A nanobody against bacterial acetyl-CoA synthetase

This site on bacterial acetyl-CoA synthetase poses a problem of mixed chemistry. Its strands, helices and loops present aromatic and aliphatic side chains beside charged ones, so a binder must cover nonpolar surface while accommodating groups that need water or a polar partner.

Target sequence: MPDAEIKGVLVQEMITGGKEIILGMSRDPQFGPLLMFGLGGIYIEILKDVSFRIAPIGLNEAEEMIQEIRSFPLLKGARGERPVDINTVVDNILRLSQLVTDFPEIIEMDINPLIVFPEGGGTIALDARMTIL

Starting nanobody: DVQLQASGGGSVQAGGSLRLSCVASQNLTQFAIMGWYRQVPGSQRERVALIFREKISYAGSVEGRFTISRDNAKNSIYLQMNNLKPEDSAVYYCRAHGWRIYWGQGTQVTVSS

Predicted starting complex, target first:
């Protein structure tokens, strides 16, 4: 805890130019790991603009999950902006899917915020939380 | 905040039918898995029926008699209960699972023989 604030400040200065997204998982007793995807800020907090899948998922489902949110045009670079690195977001979703499938003791998890940069720039997780049973 | 309002309970003779409704205070698209649980006094809540997209899961004891449906336009899910038996008597609860699990208030179903 004592050093997190210093590292947080440095990371924030490095991340200008990306967009905030959120990945999450909440395990359902009947259906298993419920994955969640959305944009951060008002999109998830107020508009509840999220999409869901049950892990494990493949490439097609990860791509569909991203495209289903109403705010998806913002990730494509609306109004002349460059698209974000959607391919790395897909990879992050697939890795989360595999992680929660391999480790059933994880009952809740979120990566919030996850910053995605313009195409080719990848992602950086600024905070992640996990509840293990 | 999320509120789930269950209704449609009541008393009915064995062999009868009831239709439960659950109306959400917010758009259902923020919820993934929705459905119904029931509880008899002194017991744990048990799954009755859950729906997620095209996937539906029924408890074995109700399969073939109960039908769950979801109407996003009306922010509602329904449970059509046919050929009711005394053992179906319970408090029925609506459940939604999105970012978290949310429960509605129960509605009593009483089936007399």
């Amino acid at each position: 805890m004592p050093d997190a604030e210093i590292k947080g400040v440095l990371v924030q200065e490095m991340i200008t130019g990306g967009k905030e997204i959120i990945l999450g998982m909440s395990r359902d007793p009947q259906f298993g790991p419920l994955l969640m995807f959305g944009l951060g800020g008002i999109y998830i907090e107020i508009l509840k603009d999220v999409s869901f899948r049950i892990a494990p998922i493949g490439l097609n489902e990860a791509e569909e999950m991203i495209q289903e949110i109403r705010s998806f045009p913002l990730l494509k670079g609306a109004r002349g902006e460059r698209p974000v690195d959607i391919n790395t977001v897909v990879d992050n979703i697939l890795r989360l899917s595999q992680l929660v499938t391999d480790f059933p003791e994880i009952i809740e998890m979120d990566i919030n915020p996850l910053i995605v940069f313009p195409e080719g720039g990848g992602t950086i997780a600024l905070d992640a939380r996990m509840t293990i049973l | 905040d999320v509120q789930l309002q269950a209704s449609g309970g009541g008393s009915v003779q064995a062999g009868g039918s009831l239709r439960l409704s659950c109306v959400a205070s917010q758009n259902l698209t923020q919820f993934a898995i929705m459905g119904w649980y029931r509880q008899v006094p002194g017991s744990q809540r048990e799954r009755v029926a859950l729906i997620f997209r095209e996937k539906i899961s029924y408890a074995g004891s109700v399969e073939g008699r109960f039908t769950i449906s979801r109407d996003n336009a009306k922010n509602s899910i329904y449970l059509q209960m046919n050929n009711l038996k005394p053992e179906d008597s319970a408090v029925y609860y609506c459940r939604a699972h999105g970012w978290r699990i949310y429960w509605g208030q129960g509605t009593q179903v009483t089936v007399s023989s």

Every structure and every effect on binding described here comes from computation, not experiment. Numbering runs sequentially along each chain, without an antibody scheme, and residues belong to the nanobody unless assigned to the target. Each design is built from and compared with the template, the best design so far.

Design 1 applies Gln30→Ala + Phe52→Tyr + Arg100→Lys to the starting nanobody. Gln30 in CDR1 rests on target Lys48, Phe52 in CDR2 lies against target Phe31, Phe52, Arg53 and Ile54, and Arg100 in CDR3 has no lasting contact. Predicted affinity increases, and this becomes the template. Tyr52 packs against target Phe31 and Ile54 and hydrogen-bonds to the latter's backbone, while Ala30, now joined by Gln26, meets target Lys48. A hydroxyl anchoring the ring is a plausible source of the gain, although its effect is not isolated.

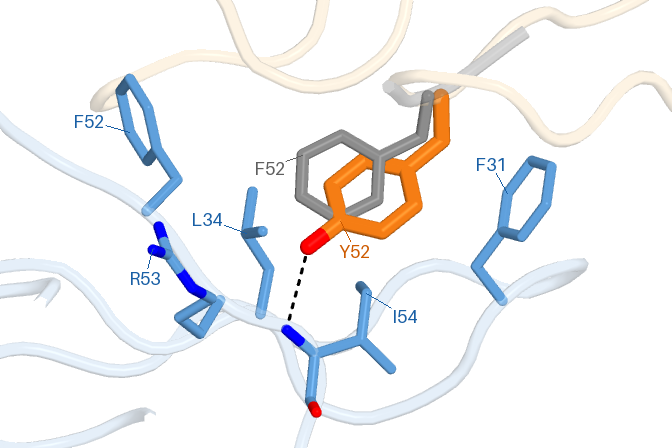
Phe52→Tyr beside target Phe31, Arg53 and Ile54, with the old side chain gray, the new one orange and target residues blue. Only one of the repeated predictions is pictured each time, with dashes for its possible hydrogen bonds; the text goes by what most predictions agree on, which may be fewer bonds.

Design 2 combines Ala30→Gln + Ser57→Asp + Ile101→Val. Ala30 touches target Lys48, Ser57 in CDR2 hydrogen-bonds to target Gln30, and Ile101 in CDR3 has no steady partner. The design ranks higher, and all three substitutions are carried forward. Gln30 meets target Lys48, and Asp57 stays against target Gln30 without the hydrogen bond. The contacts do not explain the improvement.

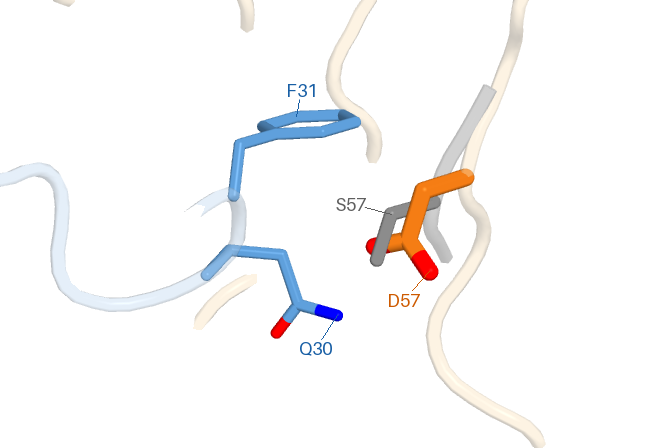
Ser57→Asp near target Gln30 and Phe31.

Design 3 introduces Phe31→Asn + Tyr52→Glu + Arg53→Lys + Trp99→His. Phe31 grazes target Phe52, Tyr52 holds target Phe31 and Ile54, and Arg53 sits near the like charge of target Arg53. In CDR3, Trp99 covers target Ile22, Met36 and Ile44. Predicted affinity decreases sharply, and no reliable binding arrangement emerges. Placing smaller, more polar groups on two hydrophobic patches probably sacrifices important packing.

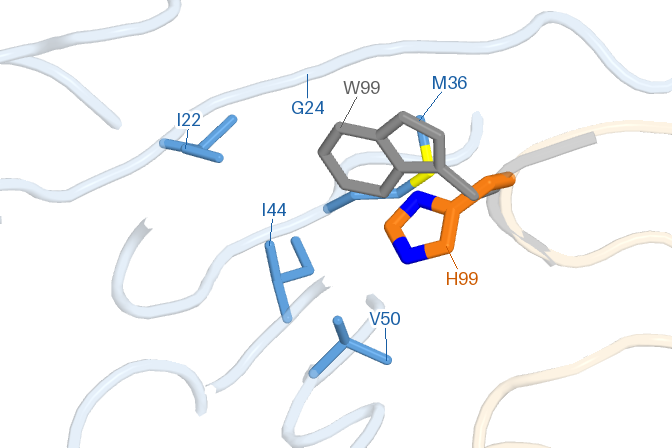
Trp99→His, overlaid on the template's pose, with target Ile22, Met36 and Ile44.

In design 4, the substitutions are Gln30→His + Leu50→Ile + Tyr52→Ile. Gln30 contacts target Lys48, Leu50 in CDR2 leans on target loop residues Gln30 and Phe31, and Tyr52 shares that phenylalanine. The combination is predicted to be severely damaging, and the complex cannot be modelled with confidence. Isoleucine is hydrophobic, but it branches close to the backbone and offers neither ring nor hydroxyl, so shape may matter here as well as nonpolar character.

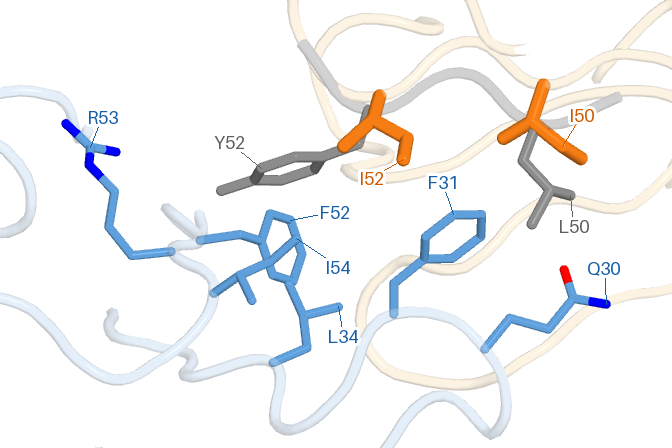
Tyr52→Ile + Leu50→Ile with target Gln30, Phe31 and Ile54.

Design 5 carries Ala32→Ser + Gly98→Thr + Trp99→Phe. Ala32 in CDR1 sits on target Leu34 and Phe52, Gly98 in CDR3 skims those residues and target Met36, and Trp99 occupies its hydrophobic patch. The design ranks far lower. Ser32 only brushes target Phe52, against which Thr98 now packs. Phe99 gains a backbone hydrogen bond to target Ser26 and keeps target Met36, but loses target Ile22 and Ile44. The smaller ring seems unable to span the patch.

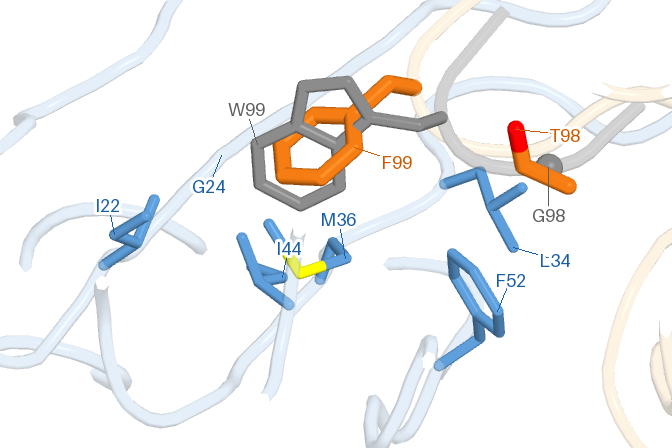
Trp99→Phe + Gly98→Thr among target Ile22, Met36, Ile44 and Phe52.

Design 6 consists of Tyr52→Phe + Asp57→Ser + Trp99→Phe + Lys100→Arg. In the template, Tyr52 bonds to the backbone of target Ile54, Asp57 touches target Gln30, Trp99 spans its patch and Lys100 has no stable partner. This variant is predicted to bind more weakly. Ser57 recovers its hydrogen bond to target Gln30, but Phe52 lacks the backbone bond and Phe99 again reaches only target Met36. Because the loss is milder than in design 5, position 32 or 98 probably added to the damage there.

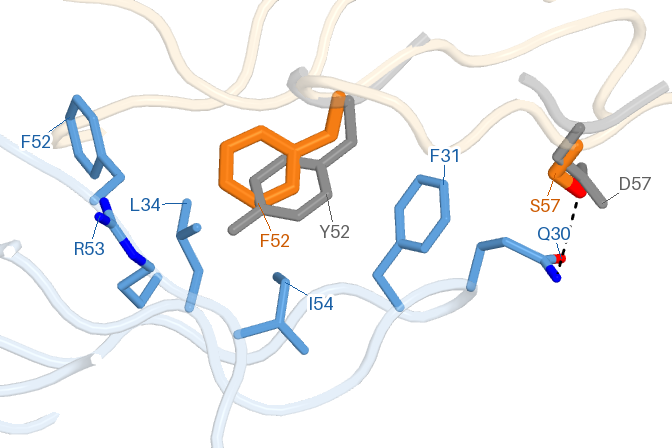
Tyr52→Phe + Asp57→Ser beside target Gln30, Phe31 and Ile54.

Ala32→Val + Arg53→Asn + Asp57→Leu make up design 7. Ala32 faces target Leu34 and Phe52, Arg53 lies near target Arg53, and Asp57 meets target Gln30. The set is predicted to weaken binding greatly, leaving no dependable pose. Any relief of charge repulsion is apparently outweighed, perhaps because valine crowds the space that alanine fits.

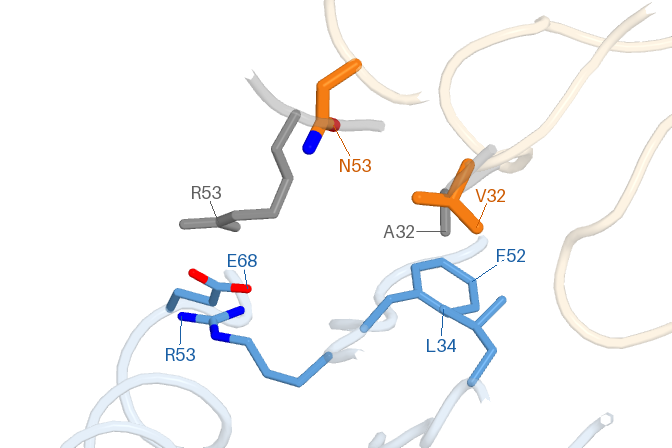
Ala32→Val + Arg53→Asn with target Leu34, Phe52, Arg53 and Glu68.

Design 8 alters all three CDRs through Thr29→Arg + Ile33→Val + Tyr52→Gln + Gly98→Glu. Thr29 lightly touches target Val50 and Phe52, Ile33 contacts target Asp28 and Phe31, Tyr52 holds target Phe31 and Ile54, and Gly98 skims nonpolar strand residues. Predicted affinity decreases steeply, and the nanobody's placement becomes uncertain. Losing the tyrosine ring and bringing charges against hydrophobic surface are both possible causes.

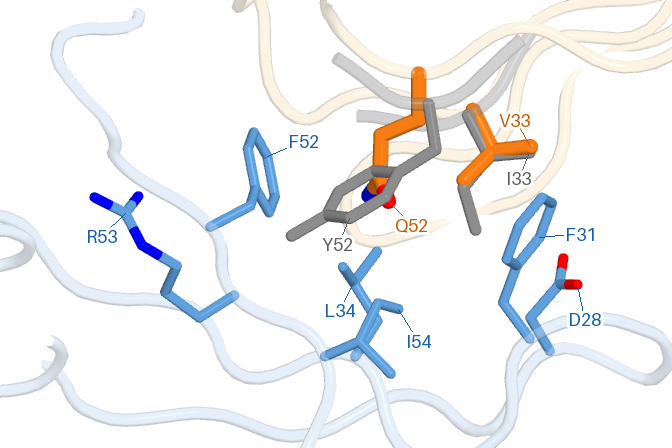
Tyr52→Gln + Ile33→Val, overlaid on the template's pose, near target Asp28, Phe31 and Ile54.

Design 9 brings together Gln26→Trp + Gln30→Ala + Arg53→Lys + His97→Lys. In CDR1, Gln26 grazes target Lys48 and Gln30 rests on it. Arg53 neighbors target Arg53, while His97 in CDR3 hydrogen-bonds to target Ser26 and Asp28 and touches target Leu34. The design is predicted to bind more tightly and replaces design 2 as the template.

Trp26 now lies against target Leu47 and Lys48, Ala30 also meets that lysine, and Lys55 and Asp57 reach target Phe31. Lys53 still faces a like charge. Lys97 keeps only target Leu34, and both the Arg47 hydrogen bond to target Gln30 and the Arg95 salt bridge to target Asp28 disappear. An indole suits leucine and the aliphatic stem of lysine, so added packing may outweigh the lost polar bonds, though no single substitution can be credited.

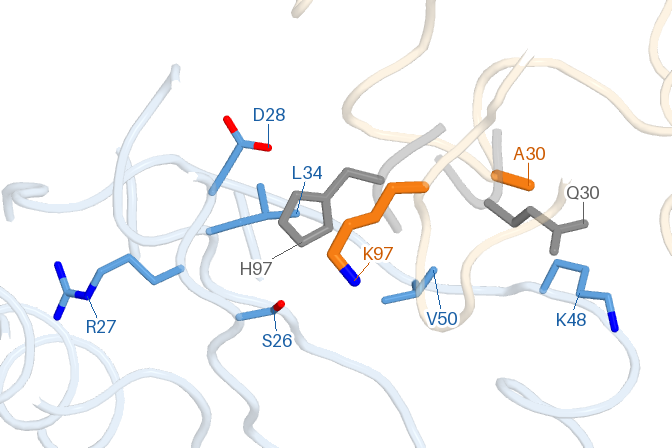
His97→Lys + Gln30→Ala with target Ser26, Asp28, Leu34 and Lys48.

Design 10 applies Ala30→Pro + Asp57→Asn + Trp99→Glu + Tyr102→Phe. Ala30 and, faintly, Tyr102 in CDR3 touch target Lys48, Asp57 meets target Gln30 and Phe31, and Trp99 covers its patch. The result ranks much lower. The nanobody shifts, Glu99 forms a salt bridge with target Arg82, Asn57 bonds to the backbone of target Leu126, and Trp26 loses its packing. A carboxylate is poorly matched to the tryptophan's nonpolar site, which may drive the displacement.

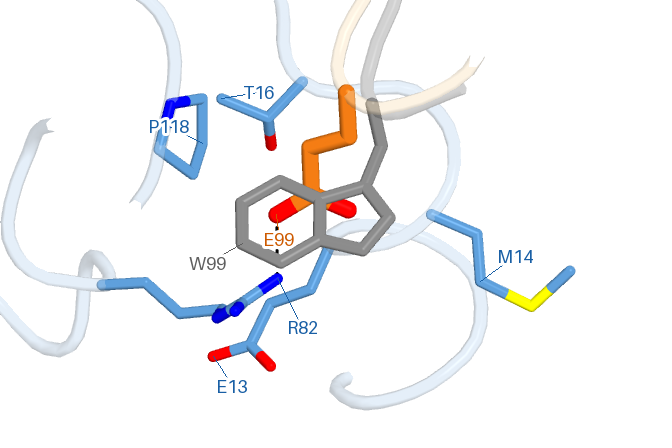
Trp99→Glu near target Arg82 and Pro118, with the template overlaid on the variant's pose.

Design 11 contains Thr29→Asn + Tyr52→Arg + Gly98→Leu. Thr29 and Gly98 both brush target Phe52, and Tyr52 bonds to the backbone of target Ile54. These substitutions are predicted to be strongly damaging. Asn29 gains hydrogen bonds to target Glu68 and the backbone of target Val50, and Leu98 packs against target Lys48 and Phe52. However, Arg52 lacks the backbone bond, Ala30 leaves target Lys48 and Ala32 leaves target Leu34. The new contacts may come at the cost of how CDR1 sits.

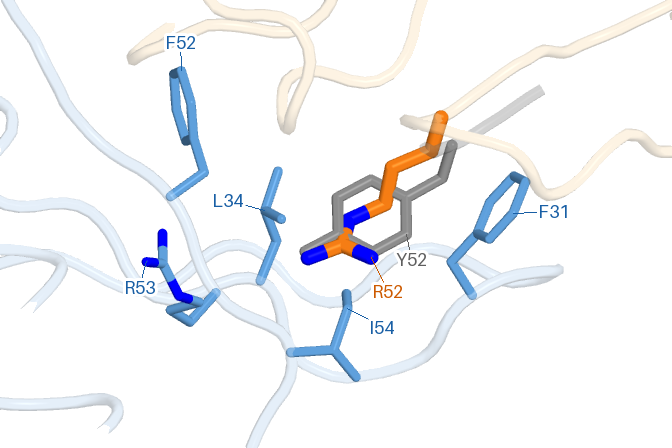
Tyr52→Arg beside target Phe31, Arg53 and Ile54.

In design 12, Tyr52→Glu + Asp57→Ile + Lys97→Val replace two neighbors of target Phe31 and a lysine that rests on target Leu34. Predicted affinity decreases markedly. Glu52 and Ile57 still touch target Phe31 but give up target Ile54 and Gln30, respectively, and Val97 hardly reaches target Leu34. This general thinning of the interface probably accounts for the loss.

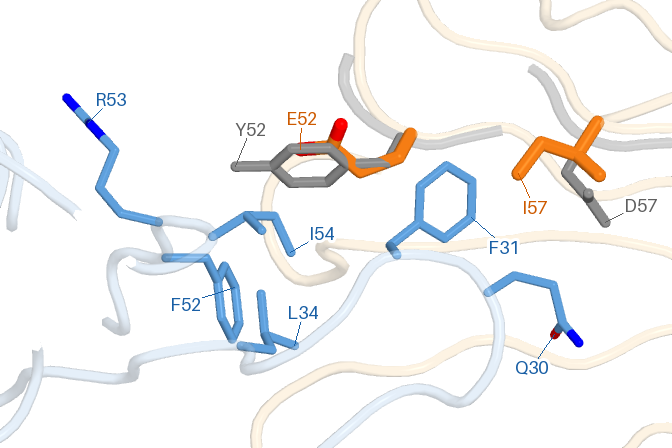
Tyr52→Glu + Asp57→Ile with target Gln30, Phe31 and Ile54.

Design 13 introduces Ala32→Ile + Tyr52→Leu + Lys55→Ser. Ala32 contacts target Leu34 and Phe52, while Tyr52 and its CDR2 neighbor Lys55 share target Phe31. The variant is predicted to bind far more weakly. Ile32 and Leu52 retain their predecessors' packing partners, but the backbone bond is gone, Ser55 scarcely meets target Phe31, and Ala30 loses target Lys48. Keeping the same hydrophobic neighbors appears insufficient to preserve the fit.

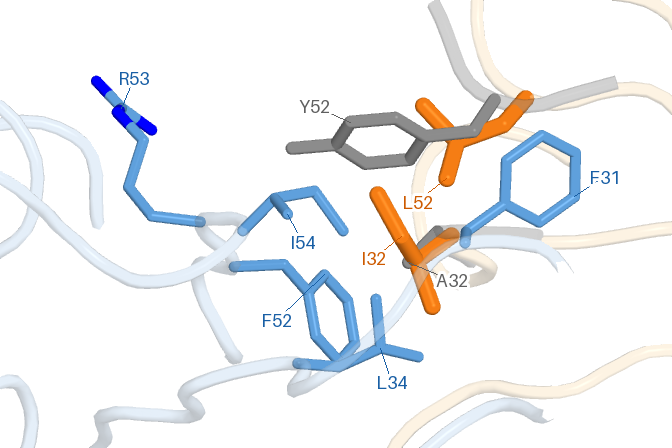
Tyr52→Leu + Ala32→Ile among target Phe31, Leu34, Phe52 and Ile54.

Design 14 combines Phe31→Lys + Lys55→Arg + Gly98→Ala + Tyr102→Trp. Lys55 rests on target Phe31, whereas the others make glancing contacts: Phe31 with target Phe52, Gly98 with target Met36 and Phe52, and Tyr102 with target Lys48. The design ranks far lower. The pose shifts, with Lys31 and Ala98 against target Phe52, while Trp26 loses target Leu47 and framework Asp1 loses its salt bridge to target Lys48. Even a methyl group at position 98 may be too much, although Lys31 could also be responsible.

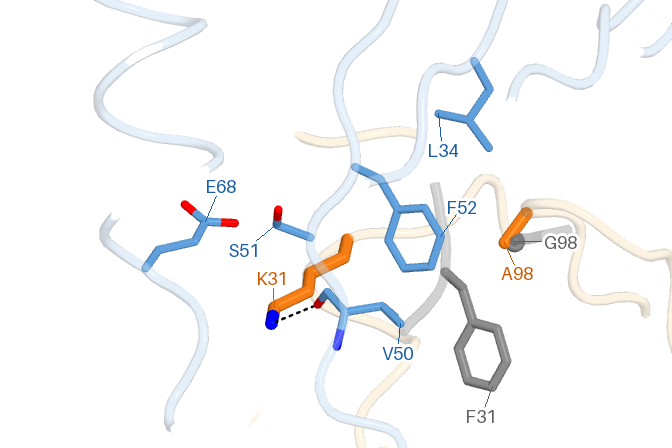
Phe31→Lys + Gly98→Ala near target Leu34, Val50 and Phe52, with the template overlaid on the variant's pose.

Leu50→Tyr + Asp57→Arg + Gly98→Asp + Tyr102→Asp define design 15. Leu50 and Asp57 both meet target Gln30 and Phe31, Gly98 skims target Met36 and Phe52, and Tyr102 grazes target Lys48. The combination is predicted to weaken binding severely and yields no trustworthy complex. Larger side chains may crowd the target loop, and Asp98 would put a charge beside nonpolar residues.

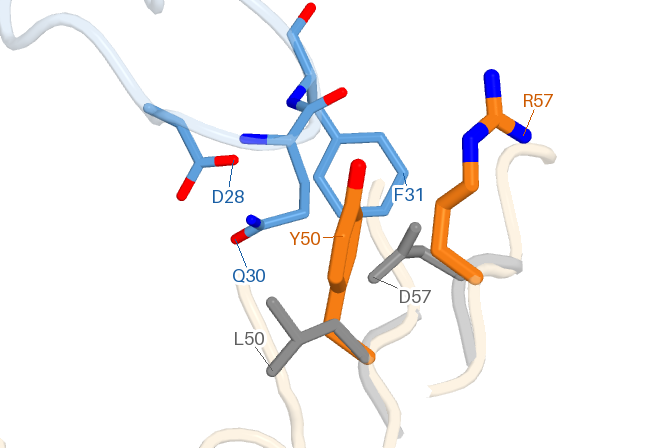
Leu50→Tyr + Asp57→Arg, overlaid on the template's pose, with target Asp28, Gln30 and Phe31.

Design 16 carries Thr29→Pro + Lys53→Glu + Lys97→Arg. Thr29 brushes target Val50 and Phe52, Lys53 lies near target Arg53, and Lys97 contacts target Leu34. Predicted affinity decreases. Yet Arg97 adds a hydrogen bond to target Ser26 and a salt bridge to target Asp28, and Glu53 removes the like-charge pairing without finding a partner. Ala30 does lose target Lys48, perhaps because proline constrains CDR1, but the contacts offer no clear explanation.

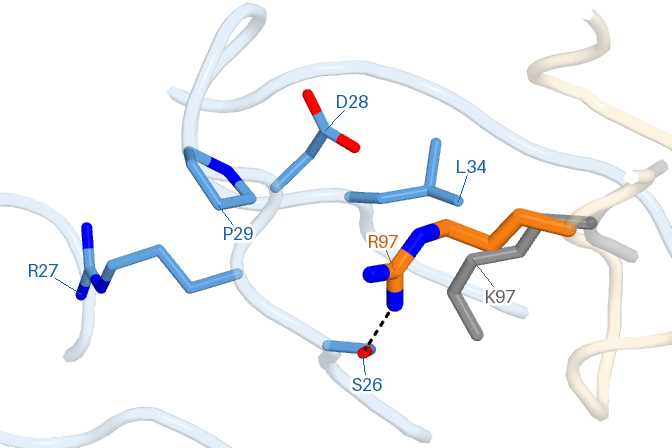
Lys97→Arg beside target Ser26, Asp28 and Leu34.

Design 17 consists of Trp26→Tyr + Tyr52→Trp + Lys97→Met + Trp99→Ile. Trp26 covers target Leu47 and Lys48, Tyr52 holds target Phe31 and Ile54, Lys97 meets target Leu34, and Trp99 spans its patch. The design ranks lower. Tyr26 bonds to the backbone of target Ile46 but leaves target Leu47, Met97 keeps target Leu34, and Ile99 misses target Ile22. Trp52 packs more widely without the backbone bond, a gain that seems not to repay the losses.

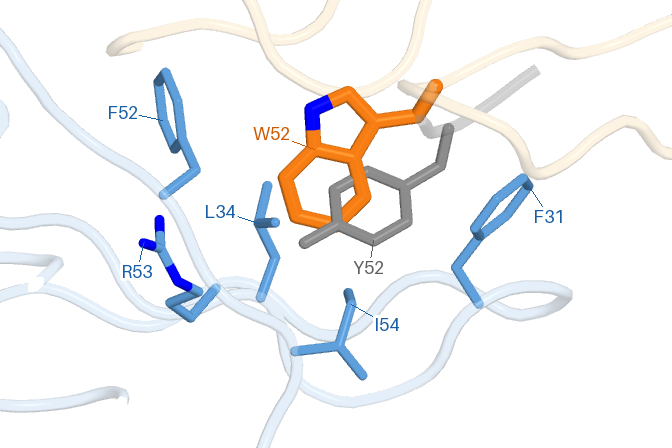
Tyr52→Trp with target Phe31, Leu34, Phe52, Arg53 and Ile54.

Design 18 applies Ile33→Val + Leu50→Ile + Ile51→Asp + Tyr52→Trp to residues that all touch target Phe31, Ile51 only faintly. The set is predicted to be highly damaging. Trp52 again spreads out without the backbone bond, Ile50 keeps the leucine's partners, Val33 loses target Asp28, and Lys55 leaves target Phe31. Asp51 may also unsettle CDR2 by replacing a hydrophobic side chain with a charge, which interface contacts would not reveal.

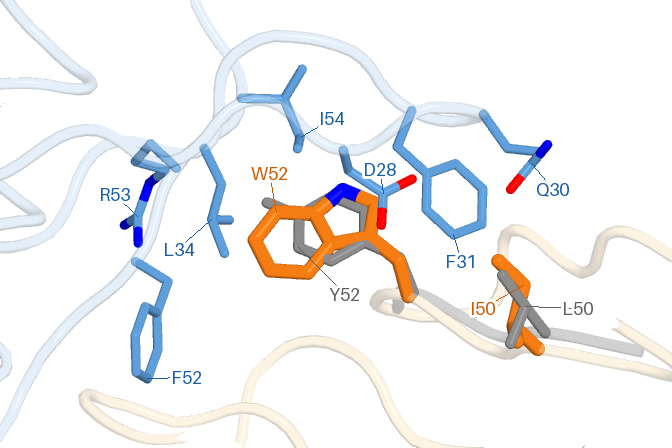
Tyr52→Trp + Leu50→Ile near target Asp28, Gln30, Phe31 and Ile54.

Design 9 is the best overall and ranks far higher than the starting nanobody, with a confidently modelled interface. Its net changes are Gln26→Trp + Gln30→Ala + Phe52→Tyr + Arg53→Lys + Ser57→Asp + His97→Lys + Arg100→Lys + Ile101→Val.

Final nanobody: DVQLQASGGGSVQAGGSLRLSCVASWNLTAFAIMGWYRQVPGSQRERVALIYKEKIDYAGSVEGRFTISRDNAKNSIYLQMNNLKPEDSAVYYCRAKGWKVYWGQGTQVTVSS

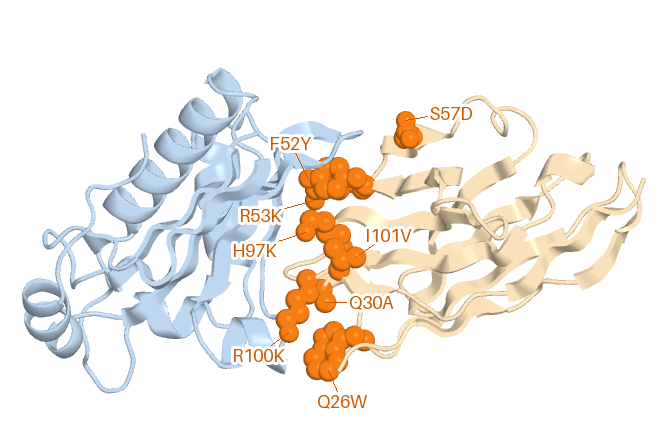
The final complex, with the target pale blue, the nanobody pale orange and side chains that differ from the start as orange spheres.

The predictions favor an interface carried by well-placed aromatic side chains: Trp99 across target Ile22, Met36 and Ile44, Trp26 against target Leu47 and Lys48, and Tyr52 pairing ring packing on target Phe31 with a hydrogen bond to the backbone of target Ile54. Between these, they favor small residues, with Ala32 and Gly98 facing the target's strands. Ile33, Leu50, Lys55 and Asp57 complete the packing around target Phe31, and the long side chain of Lys97 reaches target Leu34.

The predictions disfavor smaller or charged residues at position 99, replacement of Tyr52, and added bulk or polarity at positions 32 and 98. Extra hydrogen bonds and salt bridges do not reliably increase predicted affinity when existing packing is lost. Because every design changes several residues, these preferences are inferences from recurring patterns.